Student: How does an antibody grip a surface where acidic side chains crowd around small patches of nonpolar carbon? That is the problem posed by this site on a site-specific integrase from Actinomycetes.

The target sequence is: MHDKRDEAVQVLIEEFLTSRATRKPSPHTQAAYRRDLVAVAALAAELATPPLPLDALSIEALSPRLMRAAFARFAADRAAASVGRAWSTWNGFFSFLVAEQVVAGNPMPAVGRPRAPLPVPKPLRGEDTPERL

The starting Fv, numbered sequentially along each chain, is: VH: DVQLQESGPSLVKPSQTLSLTCSVTGDTRRVRLLSWIRKFPGNRLEYMGFVFYSGSTFYNPSLKSRISITRDTSKNQYYLDLNSVTTEDTATYYCANRLLEYWGQGTLVTVSA VL: DIVLTQSPATLSVTPGNSVSLSCRASQSVDNVLHWYQQKSHESPRLLIKYATYRVSGIPSRFSGSGSGTDFTLSINSVETEDFGMYFCQQSYDLPFTFGGGTKLEIK

Modelled complex:
Amino acid sequence: MHDKRDEAVQVLIEEFLTSRATRKPSPHTQAAYRRDLVAVAALAAELATPPLPLDALSIEALSPRLMRAAFARFAADRAAASVGRAWSTWNGFFSFLVAEQVVAGNPMPAVGRPRAPLPVPKPLRGEDTPERL
Amino acid sequence: DVQLQESGPSLVKPSQTLSLTCSVTGDTRRVRLLSWIRKFPGNRLEYMGFVFYSGSTFYNPSLKSRISITRDTSKNQYYLDLNSVTTEDTATYYCANRLLEYWGQGTLVTVSA
Amino acid sequence: DIVLTQSPATLSVTPGNSVSLSCRASQSVDNVLHWYQQKSHESPRLLIKYATYRVSGIPSRFSGSGSGTDFTLSINSVETEDFGMYFCQQSYDLPFTFGGGTKLEIK
Repeated sequence: MHDKRDEAVQVLIEEFLTSRATRKPSPHTQAAYRRDLVAVAALAAELATPPLPLDALSIEALSPRLMRAAFARFAADRAAASVGRAWSTWNGFFSFLVAEQVVAGNPMPAVGRPRAPLPVPKPLRGEDTPERL
Repeated sequence: DVQLQESGPSLVKPSQTLSLTCSVTGDTRRVRLLSWIRKFPGNRLEYMGFVFYSGSTFYNPSLKSRISITRDTSKNQYYLDLNSVTTEDTATYYCANRLLEYWGQGTLVTVSA
Repeated sequence: DIVLTQSPATLSVTPGNSVSLSCRASQSVDNVLHWYQQKSHESPRLLIKYATYRVSGIPSRFSGSGSGTDFTLSINSVETEDFGMYFCQQSYDLPFTFGGGTKLEIK
């Protein structure tokens, strides 16, 4: 029974980023992970009942229902590819928390992975190929 | 609520391996990531490395692969090995949790011939 | 490595007065900067985490501010128990690093 601890989400985000930093990612990659984690966490805090400041958001509060609501809000004005990357980052975060026995399970499957649109074929130039497909 | 305590020799000869143990008691769930830190004479602090509960580690490159951090979760013990020590390794050694919120009392290790 | 430069190295103050301690990072650490107090013969004690969040049990006369590269620890109305060493520490990027410390002493 390891989910009784009222651990702050901000602390756990930094522990996850520390774990990822051992793979020596670029500073831009780490900044992107932090940005996606913090942005969705901030929305979860606003959508909590009652609403919380981000620094009061505990990991216990991040139910599948709250994560679905936070991701729905996050997706409202963002491209599907950006939402997909955030989903993957959050899925990695919860997988880390399961491996470190902070939480019993990962709620992200219940959120649903947004589908990235198919790539649009690159337009062909006359000097490169004879005709567009 | 959680206590950390370092143990090991206080005197080590140059070229030997410095081996320390950190014992964790109380609410051991507050120690998911165990860090080793040392304080040199003159109040300079150096972060040496960590081990996660899962066994994943990080070592400060400044220690040139001389360092090994391991753990035995069944005993709630964490270990520091520092190989090929010199007098420059004389310091007070601490174990602490990830946020360095809970610290052991520290143990002075002198490296002297 | 991210270098943290603390100033001044020594700060002499009469109890009751207020002081500010500076920590500057060689590159941005966002808000991932923490402040510690260490008194003689004691282990370090975490005061402020994430630049501004006072740890439970720390007196309200301690406060932190800043983000990015410039950070300040403020002590309003210094008490005699506050004398000792103060360190900043970043955990934004590996390896984690500490500042050189500021000694707070009685004037």

Tutor: It has to cover those patches without burying charges that lack partners. Every structure here is modeled, and every verdict on binding is a prediction drawn from the modeled interface, not a measurement. Each step is compared with the parent sequence, the best design so far.

Student: What happens with VH arginine 30 to glutamine, VH valine 31 to isoleucine and VL phenylalanine 96 to leucine?

Tutor: Arg30 grazes target Arg5, Val31 has no lasting contact, and VL Phe96 rests on target Thr18. Predicted affinity decreases sharply, and no reliable pose emerges. Losing the ring against Thr18 may contribute.

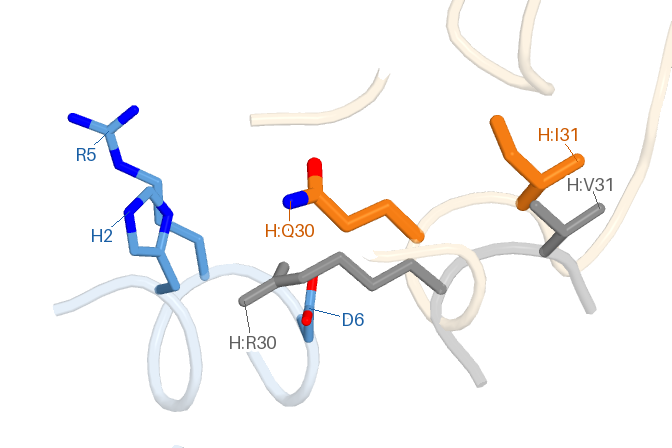
VH arginine 30 to glutamine and valine 31 to isoleucine, with old side chains gray, new ones orange, and target His2, Arg5 and Asp6 blue. Only one of the repeated predictions is pictured each time, with dashes for its possible hydrogen bonds; the text goes by what most predictions agree on, which may be fewer bonds.

Student: And VH tyrosine 53 to arginine with VH phenylalanine 58 to glycine?

Tutor: Tyr53 lies against target Gln101 and hydrogen-bonds to it, while Phe58 brushes target Thr22. Predicted affinity increases, and both substitutions enter the parent sequence. Arg53 only skims target Glu100, and Gly58 stays marginal. Elsewhere, VH Arg98 gains a salt bridge to target Glu14, although VH Phe52 and Ser54 each lose a contact with Glu100. Extra positive charge may suit this acidic surface, but neither substitution is tested alone.

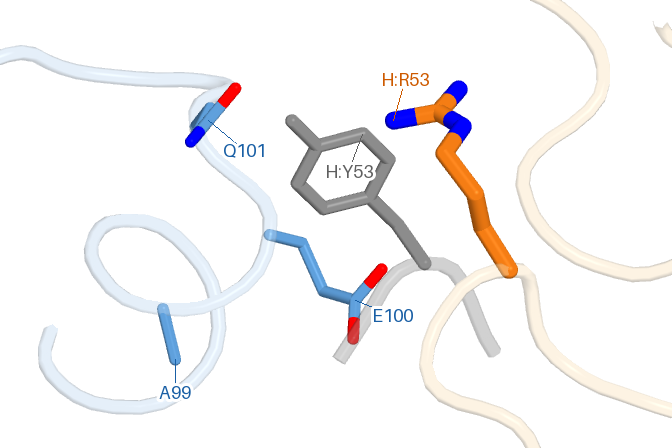
VH tyrosine 53 to arginine, with target Ala99, Glu100 and Gln101.

Student: What about VH glycine 55 to arginine and VL valine 32 to isoleucine?

Tutor: Gly55 has no regular partner, and Val32 touches target Arg34. Predicted affinity is essentially unchanged, so neither is kept. Ile32 meets target Glu14, while Arg55 finds no partner, suggesting that added charge alone is insufficient.

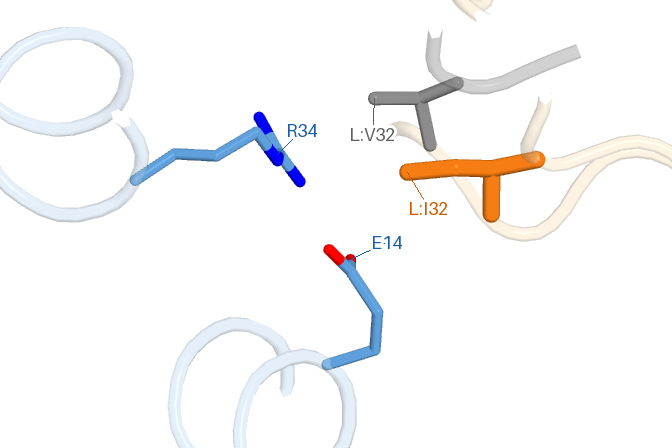
VL valine 32 to isoleucine, with target Glu14 and Arg34.

Student: How do VH phenylalanine 52 to leucine, VH glycine 58 to glutamine and VL tyrosine 53 to phenylalanine fare?

Tutor: Phe52 spans target Glu15, Thr18, Ser19 and Phe96. Gly58 grazes target Thr22, and Tyr53 leans on target Asp55. By the model, this variant is far less likely to bind, with no dependable pose. Leucine may be unable to cover what the broad ring covers.

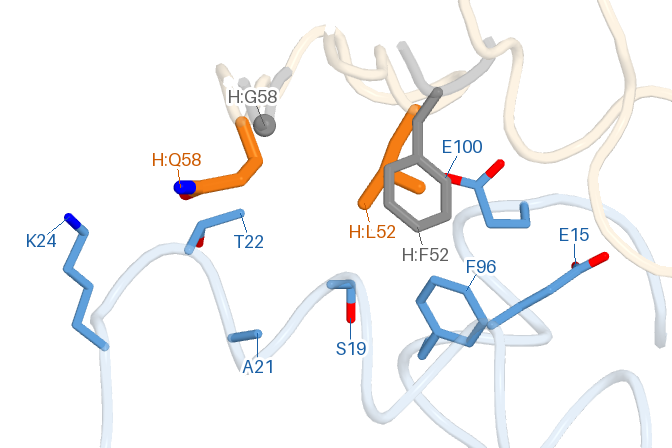
VH phenylalanine 52 to leucine and glycine 58 to glutamine, with target Glu15, Ser19, Thr22 and Phe96.

Student: Suppose VH takes arginine 32 to tyrosine, phenylalanine 50 to tyrosine and phenylalanine 52 to methionine?

Tutor: Arg32 forms salt bridges with target Glu7 and Glu15, Phe50 covers target Thr18 and Thr22, and Phe52 covers the neighboring patch. A large decrease in predicted affinity follows, and the pose is uncertain. Removing a paired charge while altering both rings probably disturbs too much.

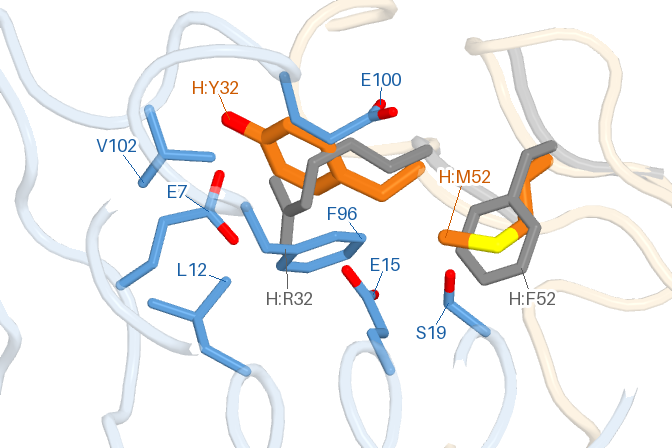
VH arginine 32 to tyrosine and phenylalanine 52 to methionine, overlaid on the parent pose, with target Glu7, Glu15 and Phe96.

Student: What of VH arginine 29 to glycine, VH arginine 30 to proline and VL serine 91 to lysine?

Tutor: Arg29 has no stable contact in this parent. Arg30 skims target Asp6 and Glu7, and Ser91 skims target Glu14 and Arg34. Predicted affinity decreases steeply, leaving no trustworthy pose. Such faint contacts explain little, though glycine and proline could change the loop carrying VH Arg32.

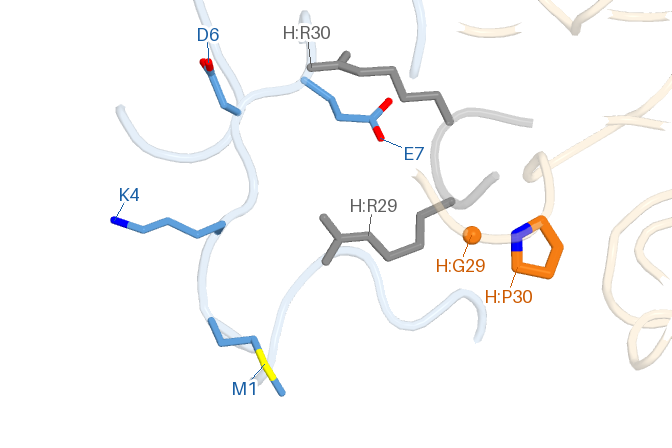
VH arginine 29 to glycine and arginine 30 to proline, overlaid on the parent pose, with target Lys4, Asp6 and Glu7.

Student: And in VL, tyrosine 53 to tryptophan with tyrosine 92 to valine?

Tutor: These tyrosines rest on target Asp55 and Arg34, respectively. The model makes this variant less likely to bind. Trp53 spreads across target Arg5, Ala8, Gln10, Val11 and Asp55, but Val92 hardly reaches Arg34. The lost packing there may outweigh the wider coverage.

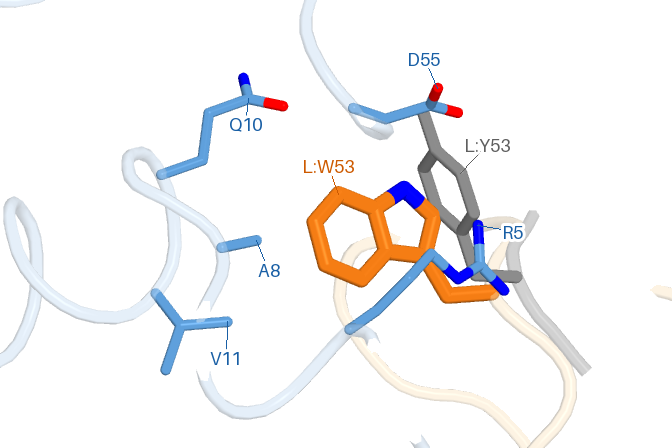
VL tyrosine 53 to tryptophan, the parent overlaid on the new pose, with target Arg5, Gln10, Val11 and Asp55.

Student: What comes of VH serine 56 to isoleucine, VH arginine 98 to asparagine and VL aspartate 93 to glutamate?

Tutor: Ser56 and Asp93 lack steady partners. Arg98 lies against target Glu14 and Glu15, pairs with Glu14 and hydrogen-bonds to target Thr18. Predicted affinity increases, and all three join the parent sequence. Asn98 only brushes Glu15, Ile56 grazes target Ser19, Thr22 and Glu100, and Glu93 stays free.

Those contacts do not explain the gain. It may come from neighbors settling better: VH Arg32 now reaches target Leu12, VH Phe52 regains Glu100, and VH Arg53 hydrogen-bonds to Glu100 through its backbone.

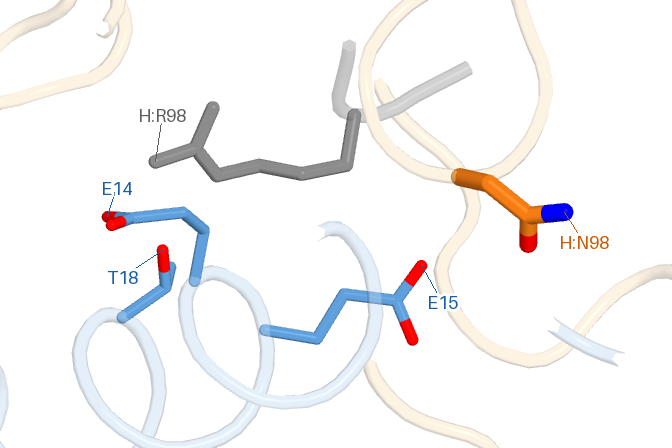
VH arginine 98 to asparagine, with target Glu14, Glu15 and Thr18.

Student: How about VH arginine 30 to glutamate, VH phenylalanine 50 to serine and VL tyrosine 53 to phenylalanine?

Tutor: Arg30 brushes target Asp3 and Lys4, Phe50 covers target Thr18 and Thr22, and Tyr53 meets target Asp55. Predicted affinity decreases. Phe53 keeps its contact, but Ser50 loses both threonines, Glu30 approaches target Asp3 and Asp6, and VH Arg32 loses its bridge to target Glu7. Repulsion and lost packing are both plausible causes.

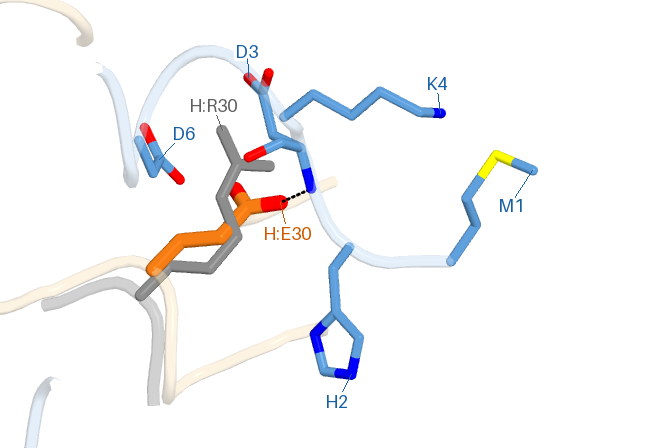
VH arginine 30 to glutamate, with target Asp3, Lys4 and Asp6.

Student: What if a step combines VH arginine 32 to lysine, VH phenylalanine 50 to asparagine and VL serine 56 to aspartate?

Tutor: Arg32 bridges target Glu7 and Glu15 and touches target Leu12 and Val102. Phe50 covers the two threonines, and Ser56 has no regular contact. Binding becomes much less likely, by the model, and no pose is convincing. Lysine keeps the charge but may not replace arginine's forked head, and losing the Phe50 ring could matter as much.

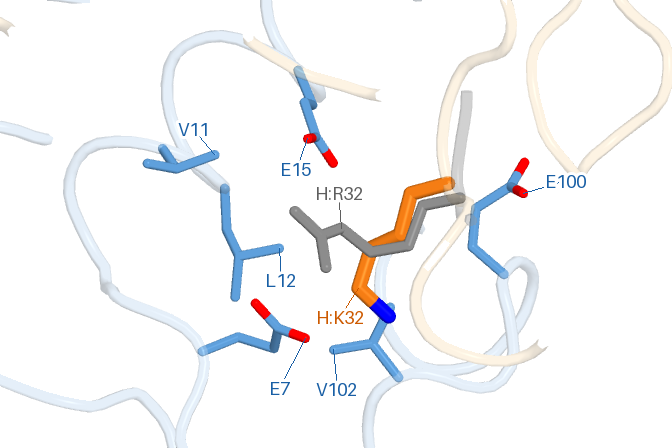
VH arginine 32 to lysine, overlaid on the parent pose, with target Glu7, Leu12, Glu15 and Val102.

Student: And VH serine 54 to valine, VL tyrosine 53 to tryptophan and VL serine 91 to glutamine?

Tutor: Ser54 hydrogen-bonds to target Glu100, Tyr53 meets target Asp55, and Ser91 grazes target Glu14. Predicted affinity holds about level, so the parent sequence stays. Val54 trades hydrogen bonds for packing against target Ala99 and Glu100, Trp53 adds target Gln10, and Gln91 remains peripheral. Since tryptophan is tolerated here, VL Val92 looks the likelier cause of the earlier decrease.

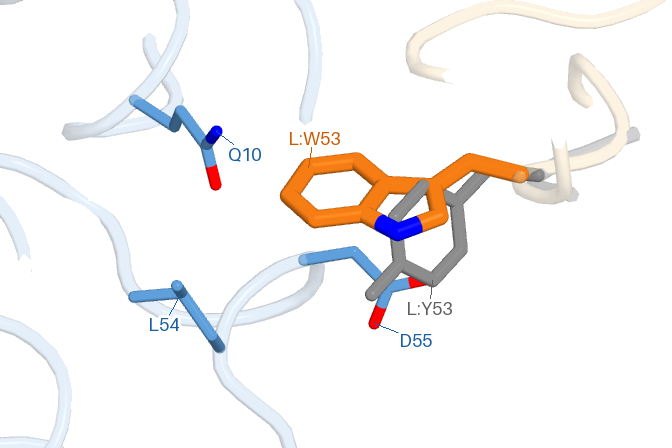
VL tyrosine 53 to tryptophan, with target Gln10, Leu54 and Asp55.

Student: What follows from VH phenylalanine 50 to tyrosine, VL asparagine 31 to tryptophan and VL phenylalanine 96 to leucine?

Tutor: Both phenylalanines press on target Thr18, Phe50 also covers target Thr22, and Asn31 skims target Gln10. Predicted affinity decreases greatly. Tyr50 hydrogen-bonds to the Thr18 backbone but leaves Thr22, Leu96 loses contact, and Trp31 meets target Arg34 and Val38. The new contacts apparently cannot offset poorer cover of the threonines.

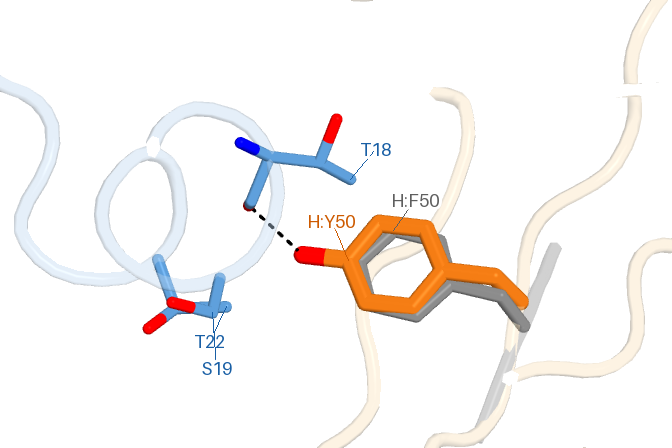
VH phenylalanine 50 to tyrosine, with target Thr18, Ser19 and Thr22.

Student: How do VH serine 54 to glutamine, VH glycine 58 to alanine and VL asparagine 31 to histidine compare?

Tutor: Ser54 bonds to target Glu100, while Gly58 and Asn31 lightly touch target Thr22 and Gln10, respectively. The model finds binding about as likely as before, and nothing carries forward. Gln54 preserves the hydrogen bonds and adds packing, Ala58 stays marginal, and His31 has no steady partner. These positions seem tolerant.

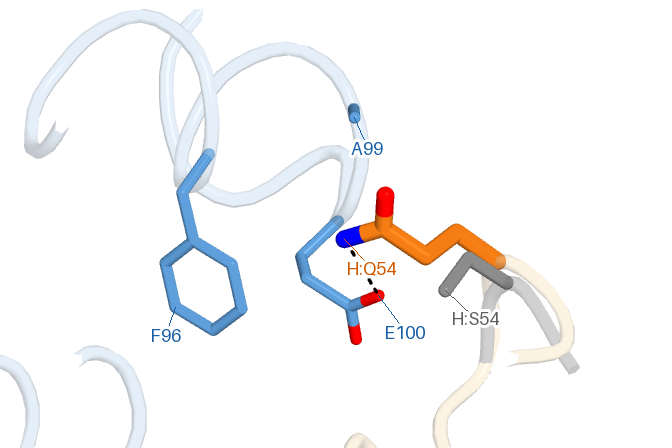
VH serine 54 to glutamine, with target Phe96, Ala99 and Glu100.

Student: Suppose VH phenylalanine 50 to serine accompanies VL serine 91 to arginine and VL tyrosine 92 to glutamine?

Tutor: Phe50 covers the threonines, Ser91 grazes target Glu14, and Tyr92 lies against target Arg34, bonding to it through its own backbone. Predicted affinity decreases sharply. Arg91 gains a salt bridge to Glu14 and a hydrogen bond to target Thr18, and Gln92 hydrogen-bonds to Arg34, but Ser50 loses contact. Polar links seem a poor exchange for two packed rings.

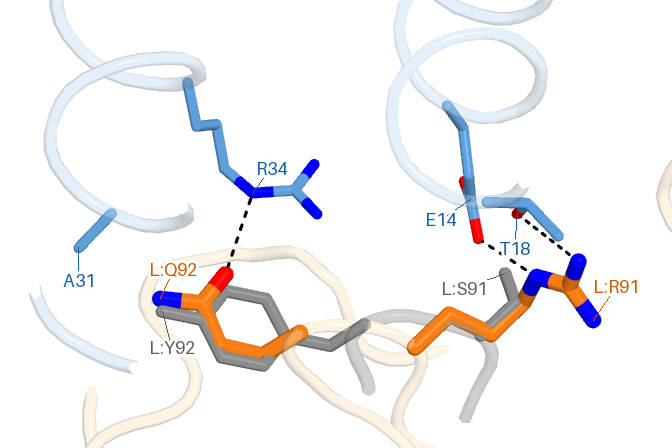
VL serine 91 to arginine and tyrosine 92 to glutamine, with target Glu14, Thr18 and Arg34.

Student: What about VH phenylalanine 52 to alanine, VL tyrosine 92 to phenylalanine and VL phenylalanine 96 to tyrosine?

Tutor: Phe52 spans its patch from target Glu15 to Glu100, Tyr92 holds target Arg34, and VL Phe96 meets target Thr18. The variant is far less likely to bind, by the model. The pose shifts: Ala52 merely brushes Glu100, Phe92 moves to target Ala31, and Tyr96 adds a hydrogen bond to Thr18. The space left by Phe52 is a likely contributor.

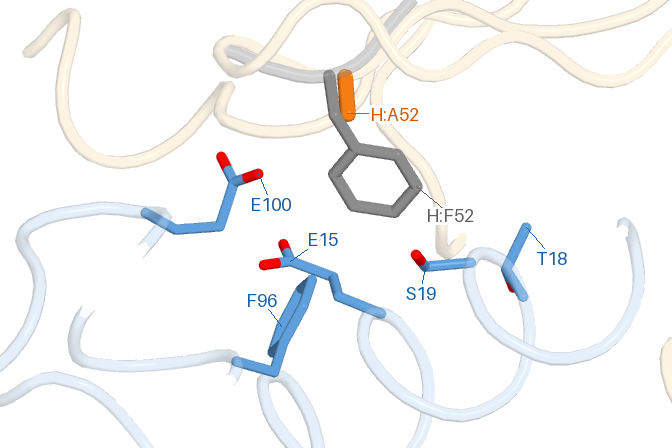
VH phenylalanine 52 to alanine, with target Glu15, Thr18, Ser19, Phe96 and Glu100.

Student: And VH leucine 33 to histidine, VL serine 91 to arginine and VL phenylalanine 96 to tryptophan?

Tutor: Leu33 rests on target Glu15, Ser91 skims target Glu14, and VL Phe96 touches target Thr18. There is a large decrease in predicted affinity. Trp96 still meets Thr18, while His33 and Arg91 only graze it. Three larger side chains may crowd this spot.

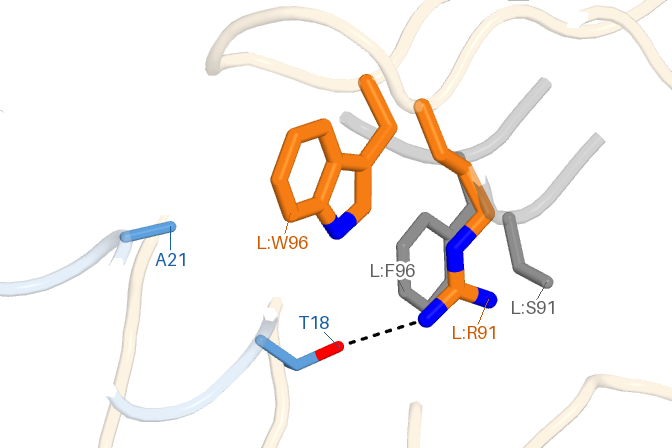
VL phenylalanine 96 to tryptophan and serine 91 to arginine, with target Thr18 and Ala21.

Student: Which design comes out best overall?

Tutor: The one carrying VH Arg53, Ile56, Gly58 and Asn98 with VL Glu93. Its modeled interface is confident, and its predicted affinity is far above that of the start.

Its sequence is: VH: DVQLQESGPSLVKPSQTLSLTCSVTGDTRRVRLLSWIRKFPGNRLEYMGFVFRSGITGYNPSLKSRISITRDTSKNQYYLDLNSVTTEDTATYYCANNLLEYWGQGTLVTVSA VL: DIVLTQSPATLSVTPGNSVSLSCRASQSVDNVLHWYQQKSHESPRLLIKYATYRVSGIPSRFSGSGSGTDFTLSINSVETEDFGMYFCQQSYELPFTFGGGTKLEIK

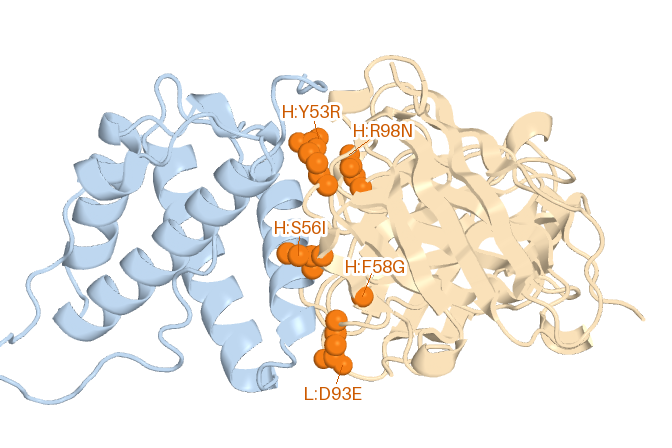
The final complex, with the target pale blue, the binder pale orange and side chains that differ from the start as orange spheres.

Student: So what does this target want from a binder?

Tutor: The predictions favor phenylalanines at VH 50, VH 52 and VL 96, covering the target helix around Thr18. They also favor arginine at VH 32, bridging target Glu7 and Glu15, and tyrosine at VL 92 against target Arg34. Arginine at VH 53 beside target Glu100 and the smaller asparagine at VH 98 both belong to favorable steps, while VH 54 accepts some variety. Because substitutions always come in groups, each preference is an inference.

The predictions argue against shrinking, enlarging or adding hydroxyls to the three central rings, replacing VH Arg32, placing an acid at VH 30 near the target's aspartates, or putting a long positive side chain at VL 91. An extra hydrogen bond or salt bridge does not appear to make up for lost aromatic packing.